Engineer: The starting design is an antibody Fv against A-type ATP synthase subunit F from the TACK group.

Target: MLEVEELKIVAIGDEDAVAGFKLAGVSEGKVAKTPEEVEAALKEAARDEEVAVVIITEDVASKAPSLLQELYLRPRPAIVEVPSKSGAVEEREDPIRELLRRAIGVEVSVG

Starting design: VH: EVQLVESGGGLVQPKGSLKLSCAASGFTFSDYRMNWVRQAPGKGLEWVARIRDKANNYVTYYADSVKDRFTISRDDSQSMLYLQMNNLKTEDTAMYYCVRGSFDYWGQGTSVTVSS VL: DIQMTQSPASLSASVGETVTITCRASGNIIGQLAWFQQKQGKSPQLLVYNAALLEDGVPSRFSGSGSGTQYSLKINSLQPEDFGSYYCQHNYGFPRTFGGGTKLEIK

The predicted pose of the binder on its target:
């Protein structure tokens, strides 16, 4: 029988975006800013069979368009692009939860 | 540079025990799931066991052929992966490889021979 | 358990030829398939992951394809260094199973 417990969501973006998504309950974040870093982060997430969803900010996603096009063809991981302007996030738990809800329809616990 | 170096292989009699070690370097070991894969002489590859990383509570998985006889473990403070092999059988004869979680890096292997 | 049926078991080809190796999974593995190359006396090396993504440093003459239960590795314009054994592996659940291998030999 297939065992699929503890599937992960990975966030990819700049330092502020990753910090915000981790506060919203995303299990792992990869800070990536250059095209090379973005491709590396996406490939690492794609290799990991425990990763079900990759959340990537639009500004960062624009740096690896060809790889993202390939990943969209795959049933997993699901790639979700989200707005890059999270602004100051000192009070952003609800906005980040709302972005996740809109993007993937998943309720995320915030600690 | 990622390196995985296996040791502890050798000749052992049926029903004997042996403990394999794998020294890891060049990456943050505690962040990675790890596997053992074996290859009998002249045969194909067989996945043996997997242990998840600390963040995933070190959950372990085993092939049916070794379940209840083999135990995978790790020591993150020393960057070591282990395979305790008990009640060995002749069909356990193989080269044993230490393999990083996504199968992207493999050690050179350590040879285990189970023979009377 | 998902079984991987790999074919052919052996294949003879000349430098410059194009070859295709196939794997069939006994159940849908949703593209969770990798290809490995093992040269004689060496450890396996990852070539392709997630069915079609090339590992860094792998020449572009290698390509993977497939979905569902059917997957292929294609090697265009074979080079002398490509001869050896090839294995597929699924990573869709447990146990992780390998195909039986394909030995690619020079004709």
């Amino acid at each position: 029988m297939l065992e699929v417990e503890e599937l992960k969501i990975v966030a990819i973006g700049d330092e502020d975006a990753v910090a915000g998504f981790k506060l919203a309950g995303v299990s792992e974040g990869k800070v990536a800013k250059t095209p090379e870093e973005v491709e590396a982060a996406l490939k690492e997430a794609a290799r990991d069979e425990e990763v079900a969803v990759v959340i990537i900010t639009e500004d960062v996603a624009s740096k690896a368009p060809s790889l993202l096009q390939e990943l969209y063809l795959r049933p997993r991981p699901a790639i979700v692009e989200v707005p890059s302007k999270s602004g100051a996030v000192e009070e952003r738990e609800d906005p980040i939860r709302e972005l996740l809800r809109r993007a993937i329809g998943v309720e995320v616990s915030v600690g | 540079e990622v390196q995985l170096v296996e040791s502890g292989g050798g000749l052992v009699q049926p029903k004997g025990s042996l403990k394999l070690s794998c020294a890891a370097s060049g990456f943050t070991f505690s962040d990675y799931r790890m596997n053992w894969v074996r290859q009998a002489p002249g045969k194909g590859l067989e996945w043996v066991a997997r242990i998840r990383d600390k963040a995933n509570n070190y959950v372990t998985y085993y092939a049916d052929s070794v379940k209840d006889r083999f135990t995978i473990s790790r020591d993150d403070s020393q960057s070591m992966l282990y395979l305790q092999m008990n009640n060995l059988k002749t069909e356990d004869t193989a080269m044993y490889y230490c393999v990083r979680g996504s199968f992207d890096y493999w050690g050179q292997g350590t040879s285990v021979t189970v023979s009377s | 358990d998902i079984q991987m049926t790999q074919s052919p078991a052996s294949l003879s080809a000349s430098v410059g030829e194009t070859v295709t190796i196939t794997c069939r999974a006994s159940g849908n593995i949703i593209g969770q398939l990798a290809w490995f190359q093992q040269k004689q006396g060496k450890s396996p090396q990852l070539l392709v992951y997630n069915a079609a993504l090339l590992e860094d440093g792998v020449p572009s003459r290698f390509s993977g394809s497939g979905s569902g239960t059917q997957y292929s590795l294609k090697i265009n314009s074979l080079q002398p260094e490509d001869f050896g054994s090839y294995y597929c592996q699924h990573n869709y659940g447990f146990p992780r199973t390998f195909g039986g291998g394909t030995k690619l030999e020079i004709k």

How does it sit?

Analyst: It has no reliable pose. Every structure and binding verdict here comes from computation, not experiment. HC and LC mark the binder's heavy and light chains, and numbering runs sequentially along each chain.

Engineer: Describe how the HC R33L variant, in CDR-H1, binds compared with the start.

Analyst: HC R33 has no assignable contacts. The variant is predicted to bind more weakly, and no pose emerges to explain why. The start remains the parent sequence, the best design so far.

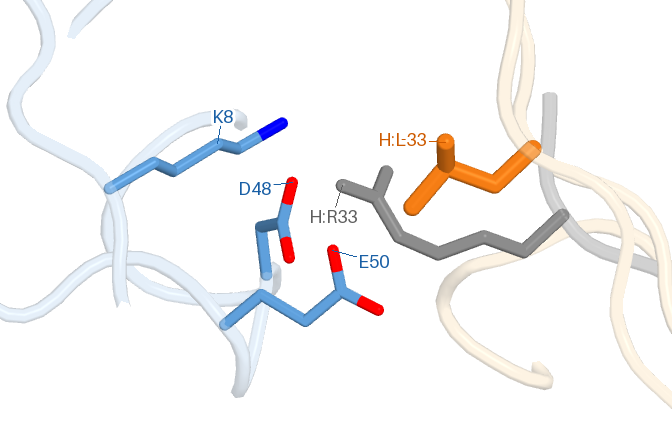
HC R33L, with the old side chain gray, the new one orange, and target K8, D48 and E50 blue. Here and below, any dashes link polar atoms that lie close in one sampled model; the text counts only contacts that most of the models share.

Engineer: Does LC Q32Y/L53G, in CDR-L1 and CDR-L2, make a better binder?

Analyst: Neither original residue has known partners. The prediction is a worse binder, still without a settled pose, and neither swap can be singled out. Both are dropped.

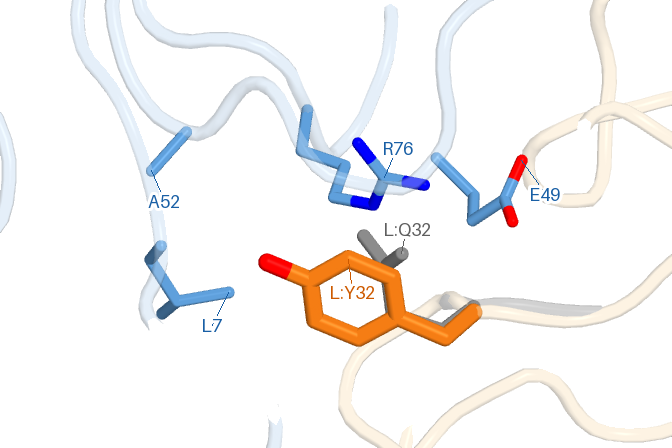
LC Q32Y near target L7, E49, A52 and R76, with the old binder laid onto the new pose.

Engineer: Is binding gained or reduced with LC Y92W, in CDR-L3?

Analyst: The tyrosine cannot be placed against the target. Predicted binding is reduced, and the tryptophan's placement is just as uncertain, so tyrosine stays.

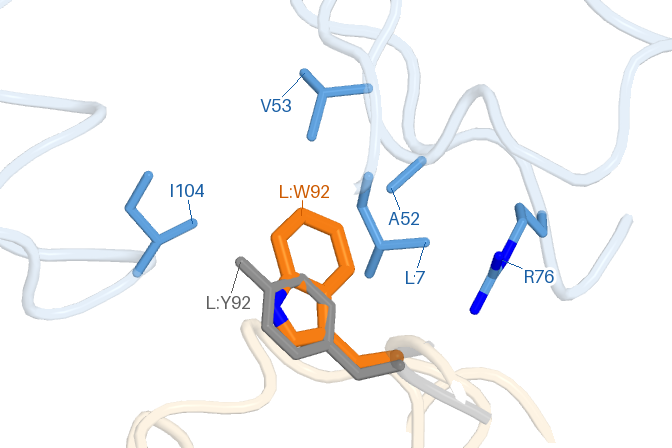
LC Y92W near target L7, A52, V53, R76 and I104, with the old binder laid onto the new pose.

Engineer: Following HC R33Q, how does the binder compare with the parent sequence?

Analyst: It is expected to bind worse, again with no dependable pose before or after. Greasy and polar replacements both lose, hinting that the arginine's charge or reach matters. It stays.

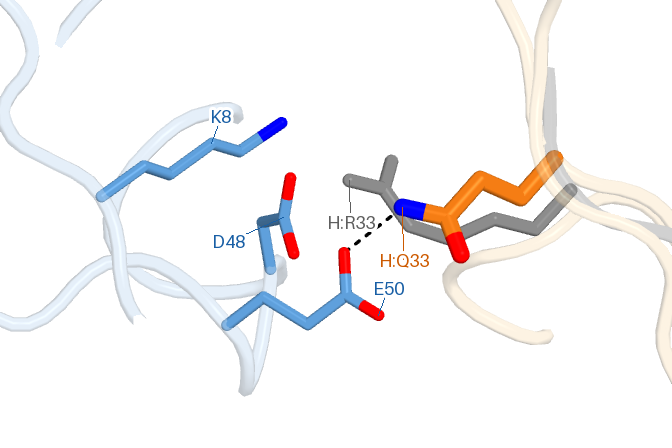
HC R33Q with target K8, D48 and E50.

Engineer: How does LC N50W, in CDR-L2, stack up?

Analyst: The asparagine's partners are undefined. The variant falls behind in predicted binding and is discarded, with no trustworthy structure to supply a reason.

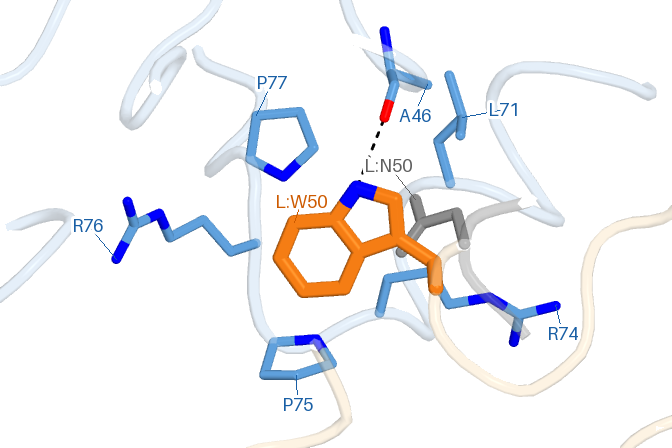
LC N50W with target A46, L71, R74, P75, R76 and P77.

Engineer: Describe binding for HC R52Y/LC Q32E, in CDR-H2 and CDR-L1.

Analyst: Neither old residue has established contacts. Modelled binding is weaker, and the pose stays unresolved. Both swaps make the binder more negative, which might disfavor an acidic site. Neither is kept.

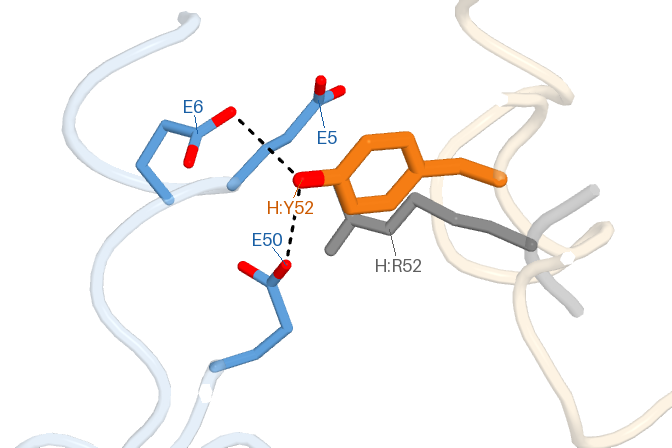
HC R52Y with target E5, E6 and E50.

Engineer: Does LC F94R, in CDR-L3, make a better binder?

Analyst: The phenylalanine has no identifiable partner. Yes, the prediction improves, and a credible pose appears. LC R94 forms a salt bridge and a backbone-to-backbone hydrogen bond with target E3. A positive side chain plausibly anchors this acidic N-terminal stretch as phenylalanine cannot. This becomes the parent sequence.

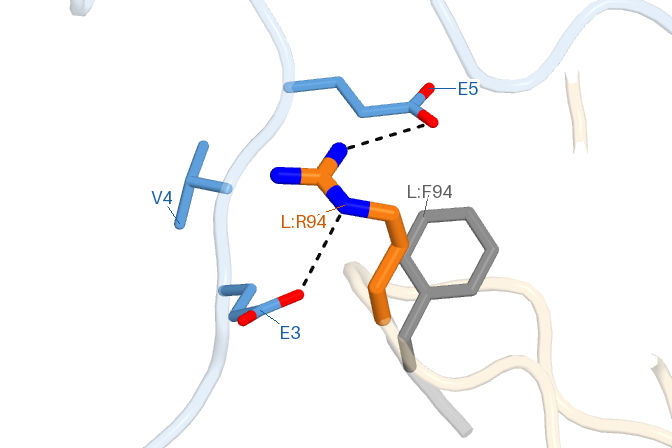
LC F94R with target E3, V4 and E5.

Engineer: Is binding gained or reduced with LC L53N/D56F?

Analyst: In CDR-L2, LC L53 rests against target E70 and R74, while LC D56 forms a salt bridge with target K43. Predicted binding is greatly reduced, and the pose becomes unreliable. Lost packing, lost charge pairing or both could be responsible. The parent sequence stands.

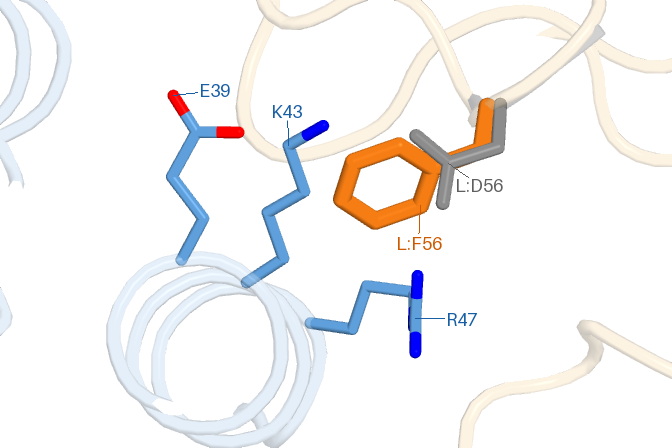
LC D56F near target E39, K43 and R47, with the variant laid onto the earlier pose.

Engineer: Following LC I30N/N91L, how does the binder compare?

Analyst: LC I30, in CDR-L1, only grazes target P75 and R76, and LC N91, in CDR-L3, lies against target E49. The variant is predicted to bind better, and both swaps carry forward. LC N30 settles against P75, LC L91 still meets E49, and HC S102 gains a hydrogen bond to the backbone of target R47. The fit may be closer, but the trial does not separate the swaps.

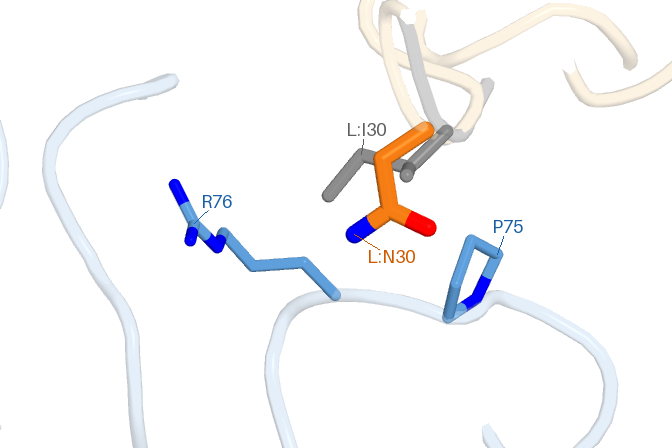
LC I30N with target P75 and R76.

Engineer: How does HC N56D/LC Q32N stack up?

Analyst: HC N56, in CDR-H2, has no lasting contact, and LC Q32 leans on target R76. The pair comes out ahead in predicted binding and joins the parent sequence. LC N32 now hydrogen-bonds to R76, while HC D56 sits near the like-charged target E6.

Elsewhere, HC D104 gains a salt bridge with target R47, and LC N50 a hydrogen bond to the backbone of target A46. HC R33 loses its bridge to target E49, and HC S102 its bond to the R47 backbone. The shorter amide may suit R76, but neither swap earns sole credit.

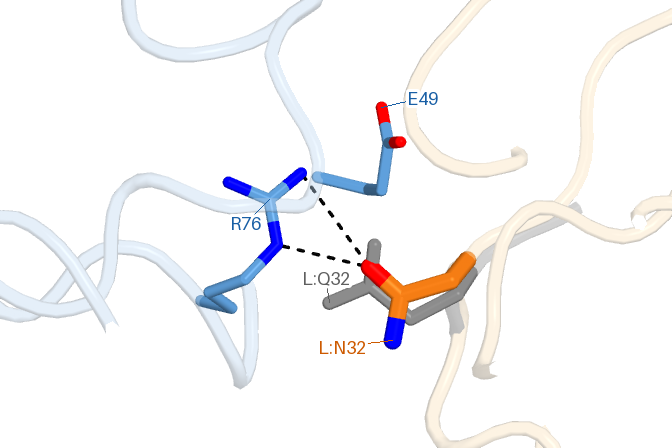
LC Q32N with target E49 and R76.

Engineer: Describe how the LC Y49V variant binds.

Analyst: This framework tyrosine covers A46 and R47 on a target helix. The variant is predicted to bind far more weakly and is dropped. Valine reaches only R47, so the ring's broad surface probably matters.

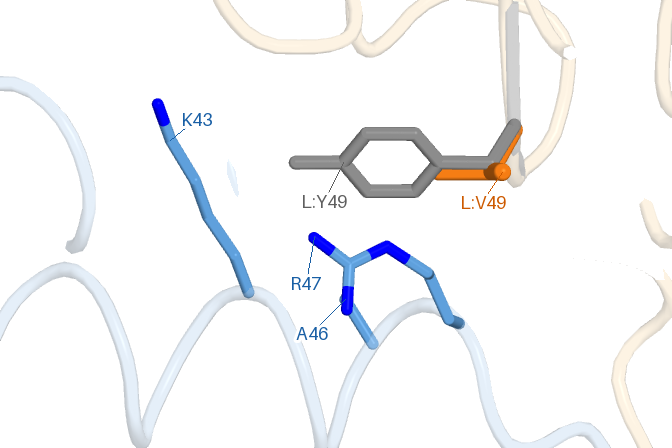
LC Y49V with target K43, A46 and R47.

Engineer: Does LC L91A/R94Q make a better binder?

Analyst: LC L91 contacts target E49, and LC R94 lies along target E3, forming salt bridges with E3 and E5. No, the prediction is a worse one, so neither swap stays. LC A91 still meets E49, but LC Q94 has no stable partner, and LC N50 loses its bond to target A46. The missing charge is a likely cause, though the smaller alanine may contribute.

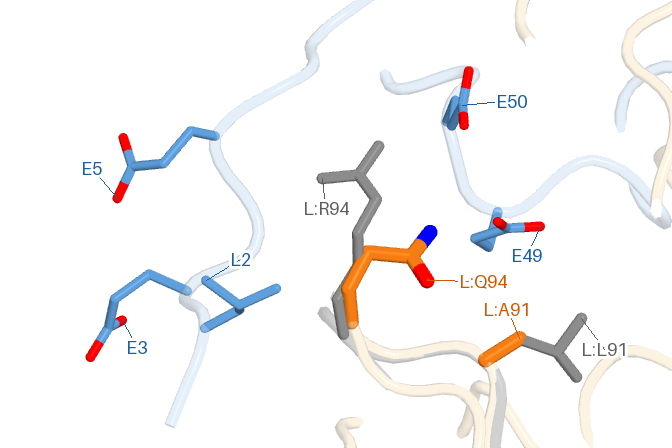
LC L91A/R94Q with target L2, E3, E5, E49 and E50.

Engineer: Is binding gained or reduced with HC S102R/LC Y92I?

Analyst: HC S102, in CDR-H3, sits against target R47, and LC Y92 against target L2. Computed binding is sharply reduced, and both swaps are rejected. HC R102 forms salt bridges with target E44 and D48, but LC I92 only brushes L2. Target R47 trades HC D104 for LC D56, and LC N50 loses its bond to target A46. The new bridges apparently cannot offset the rearrangement and thinner packing.

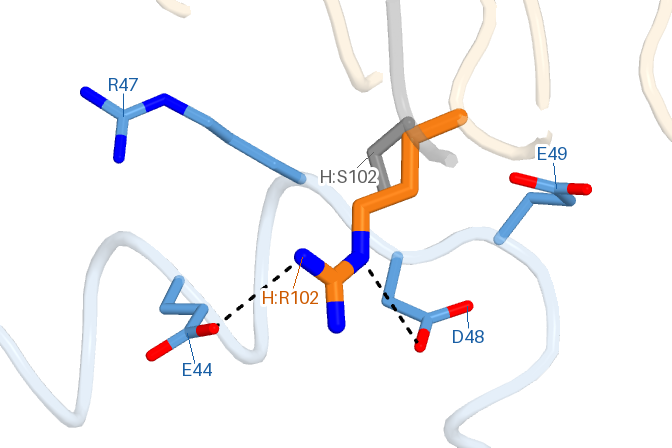
HC S102R with target E44, R47, D48 and E49.

Engineer: Following LC L53R, how does the binder compare?

Analyst: The leucine rests on target R74. The variant is expected to bind far worse and has no convincing pose, so leucine stays. Repulsion from R74 is possible. The variants carrying glycine or asparagine here also lose, albeit alongside other swaps, so a need for hydrophobic packing fits more broadly.

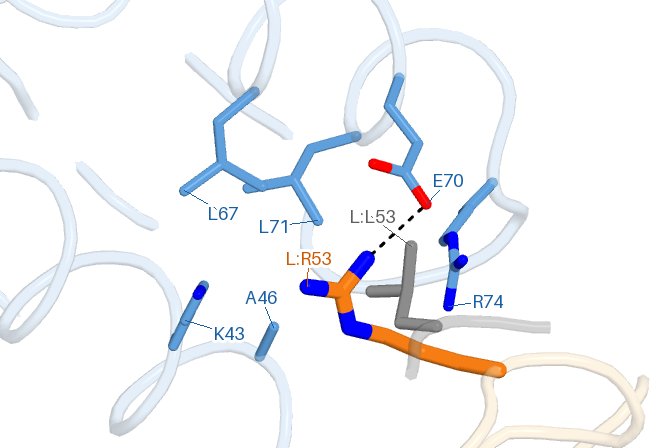
LC L53R with target K43, A46, L67, E70, L71 and R74.

Engineer: How does LC R96F, in CDR-L3, stack up?

Analyst: The arginine presses on target E49 and forms salt bridges with E49 and E50. The variant is ahead in predicted binding and becomes the parent sequence. LC F96 scarcely reaches E49, but HC R33 regains its bridge there, and HC Y61 gains a hydrogen bond to target E6. HC D104 loses its bridge to target R47. The phenylalanine's own contact does not explain the gain; perhaps removing an arginine relieves crowding among positive charges.

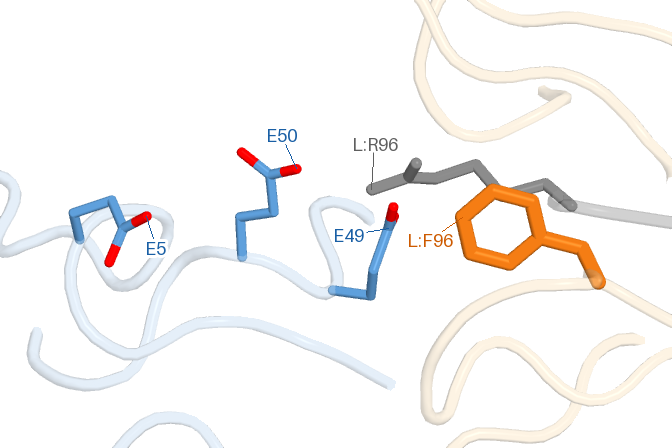
LC R96F with target E5, E49 and E50.

Engineer: Describe binding for HC S102A/LC N50K.

Analyst: HC S102 touches target R47 and hydrogen-bonds to its backbone and to E49. LC N50 hydrogen-bonds to the backbones of target A46 and R76, and rests on R74, bonding to it through its own backbone. Predicted binding is far weaker, with no reliable pose, so both swaps are dropped. Alanine lacks the hydroxyl, and lysine brings length and positive charge near target arginines. Either could disrupt the network.

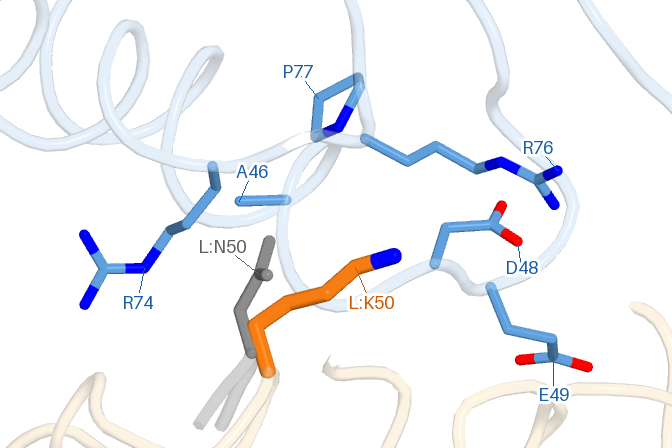
LC N50K with target A46, D48, E49, R74, R76 and P77.

Engineer: Which design is best overall?

Analyst: The one carrying HC N56D and LC I30N/Q32N/N91L/F94R/R96F. It is predicted to bind far better than the start, with a confidently modelled interface.

Final design: VH: EVQLVESGGGLVQPKGSLKLSCAASGFTFSDYRMNWVRQAPGKGLEWVARIRDKADNYVTYYADSVKDRFTISRDDSQSMLYLQMNNLKTEDTAMYYCVRGSFDYWGQGTSVTVSS VL: DIQMTQSPASLSASVGETVTITCRASGNINGNLAWFQQKQGKSPQLLVYNAALLEDGVPSRFSGSGSGTQYSLKINSLQPEDFGSYYCQHLYGRPFTFGGGTKLEIK

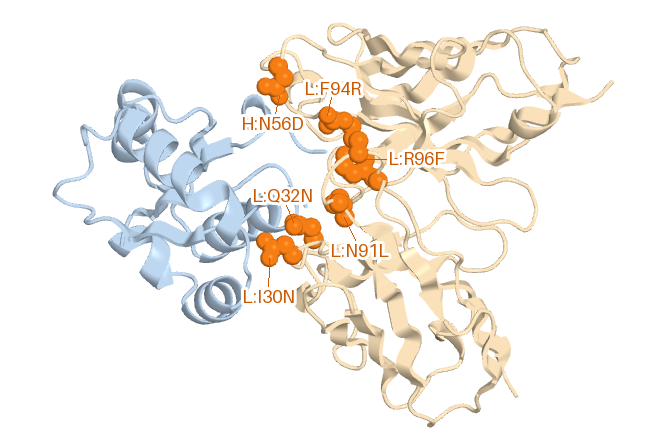
The final complex, with the target pale blue, the binder pale orange, and side chains that differ from the start as orange spheres.

Engineer: What does this target want from a binder?

Analyst: The predictions favor well-placed positive charge against its acidic patches. HC R33, R50 and R52 meet the target's D48 to E50 loop, and LC R94 meets its N-terminal glutamates, E6 in the final model. At LC 96, however, phenylalanine is preferred to another arginine. The target's basic K43 and R47 pair with acidic LC D56 and E55, respectively.

They also favor an aromatic ring at LC 49 over target A46 and R47, and leucine at LC 53 near target E70 and R74. Small polar side chains at HC 102, LC 32 and LC 50 supply hydrogen bonds, though much of that evidence comes from paired swaps.

They disfavor neutralizing HC R33 or LC R94, shrinking LC Y49, putting arginine at LC 53, and crowding LC 50 or HC 102 with large side chains.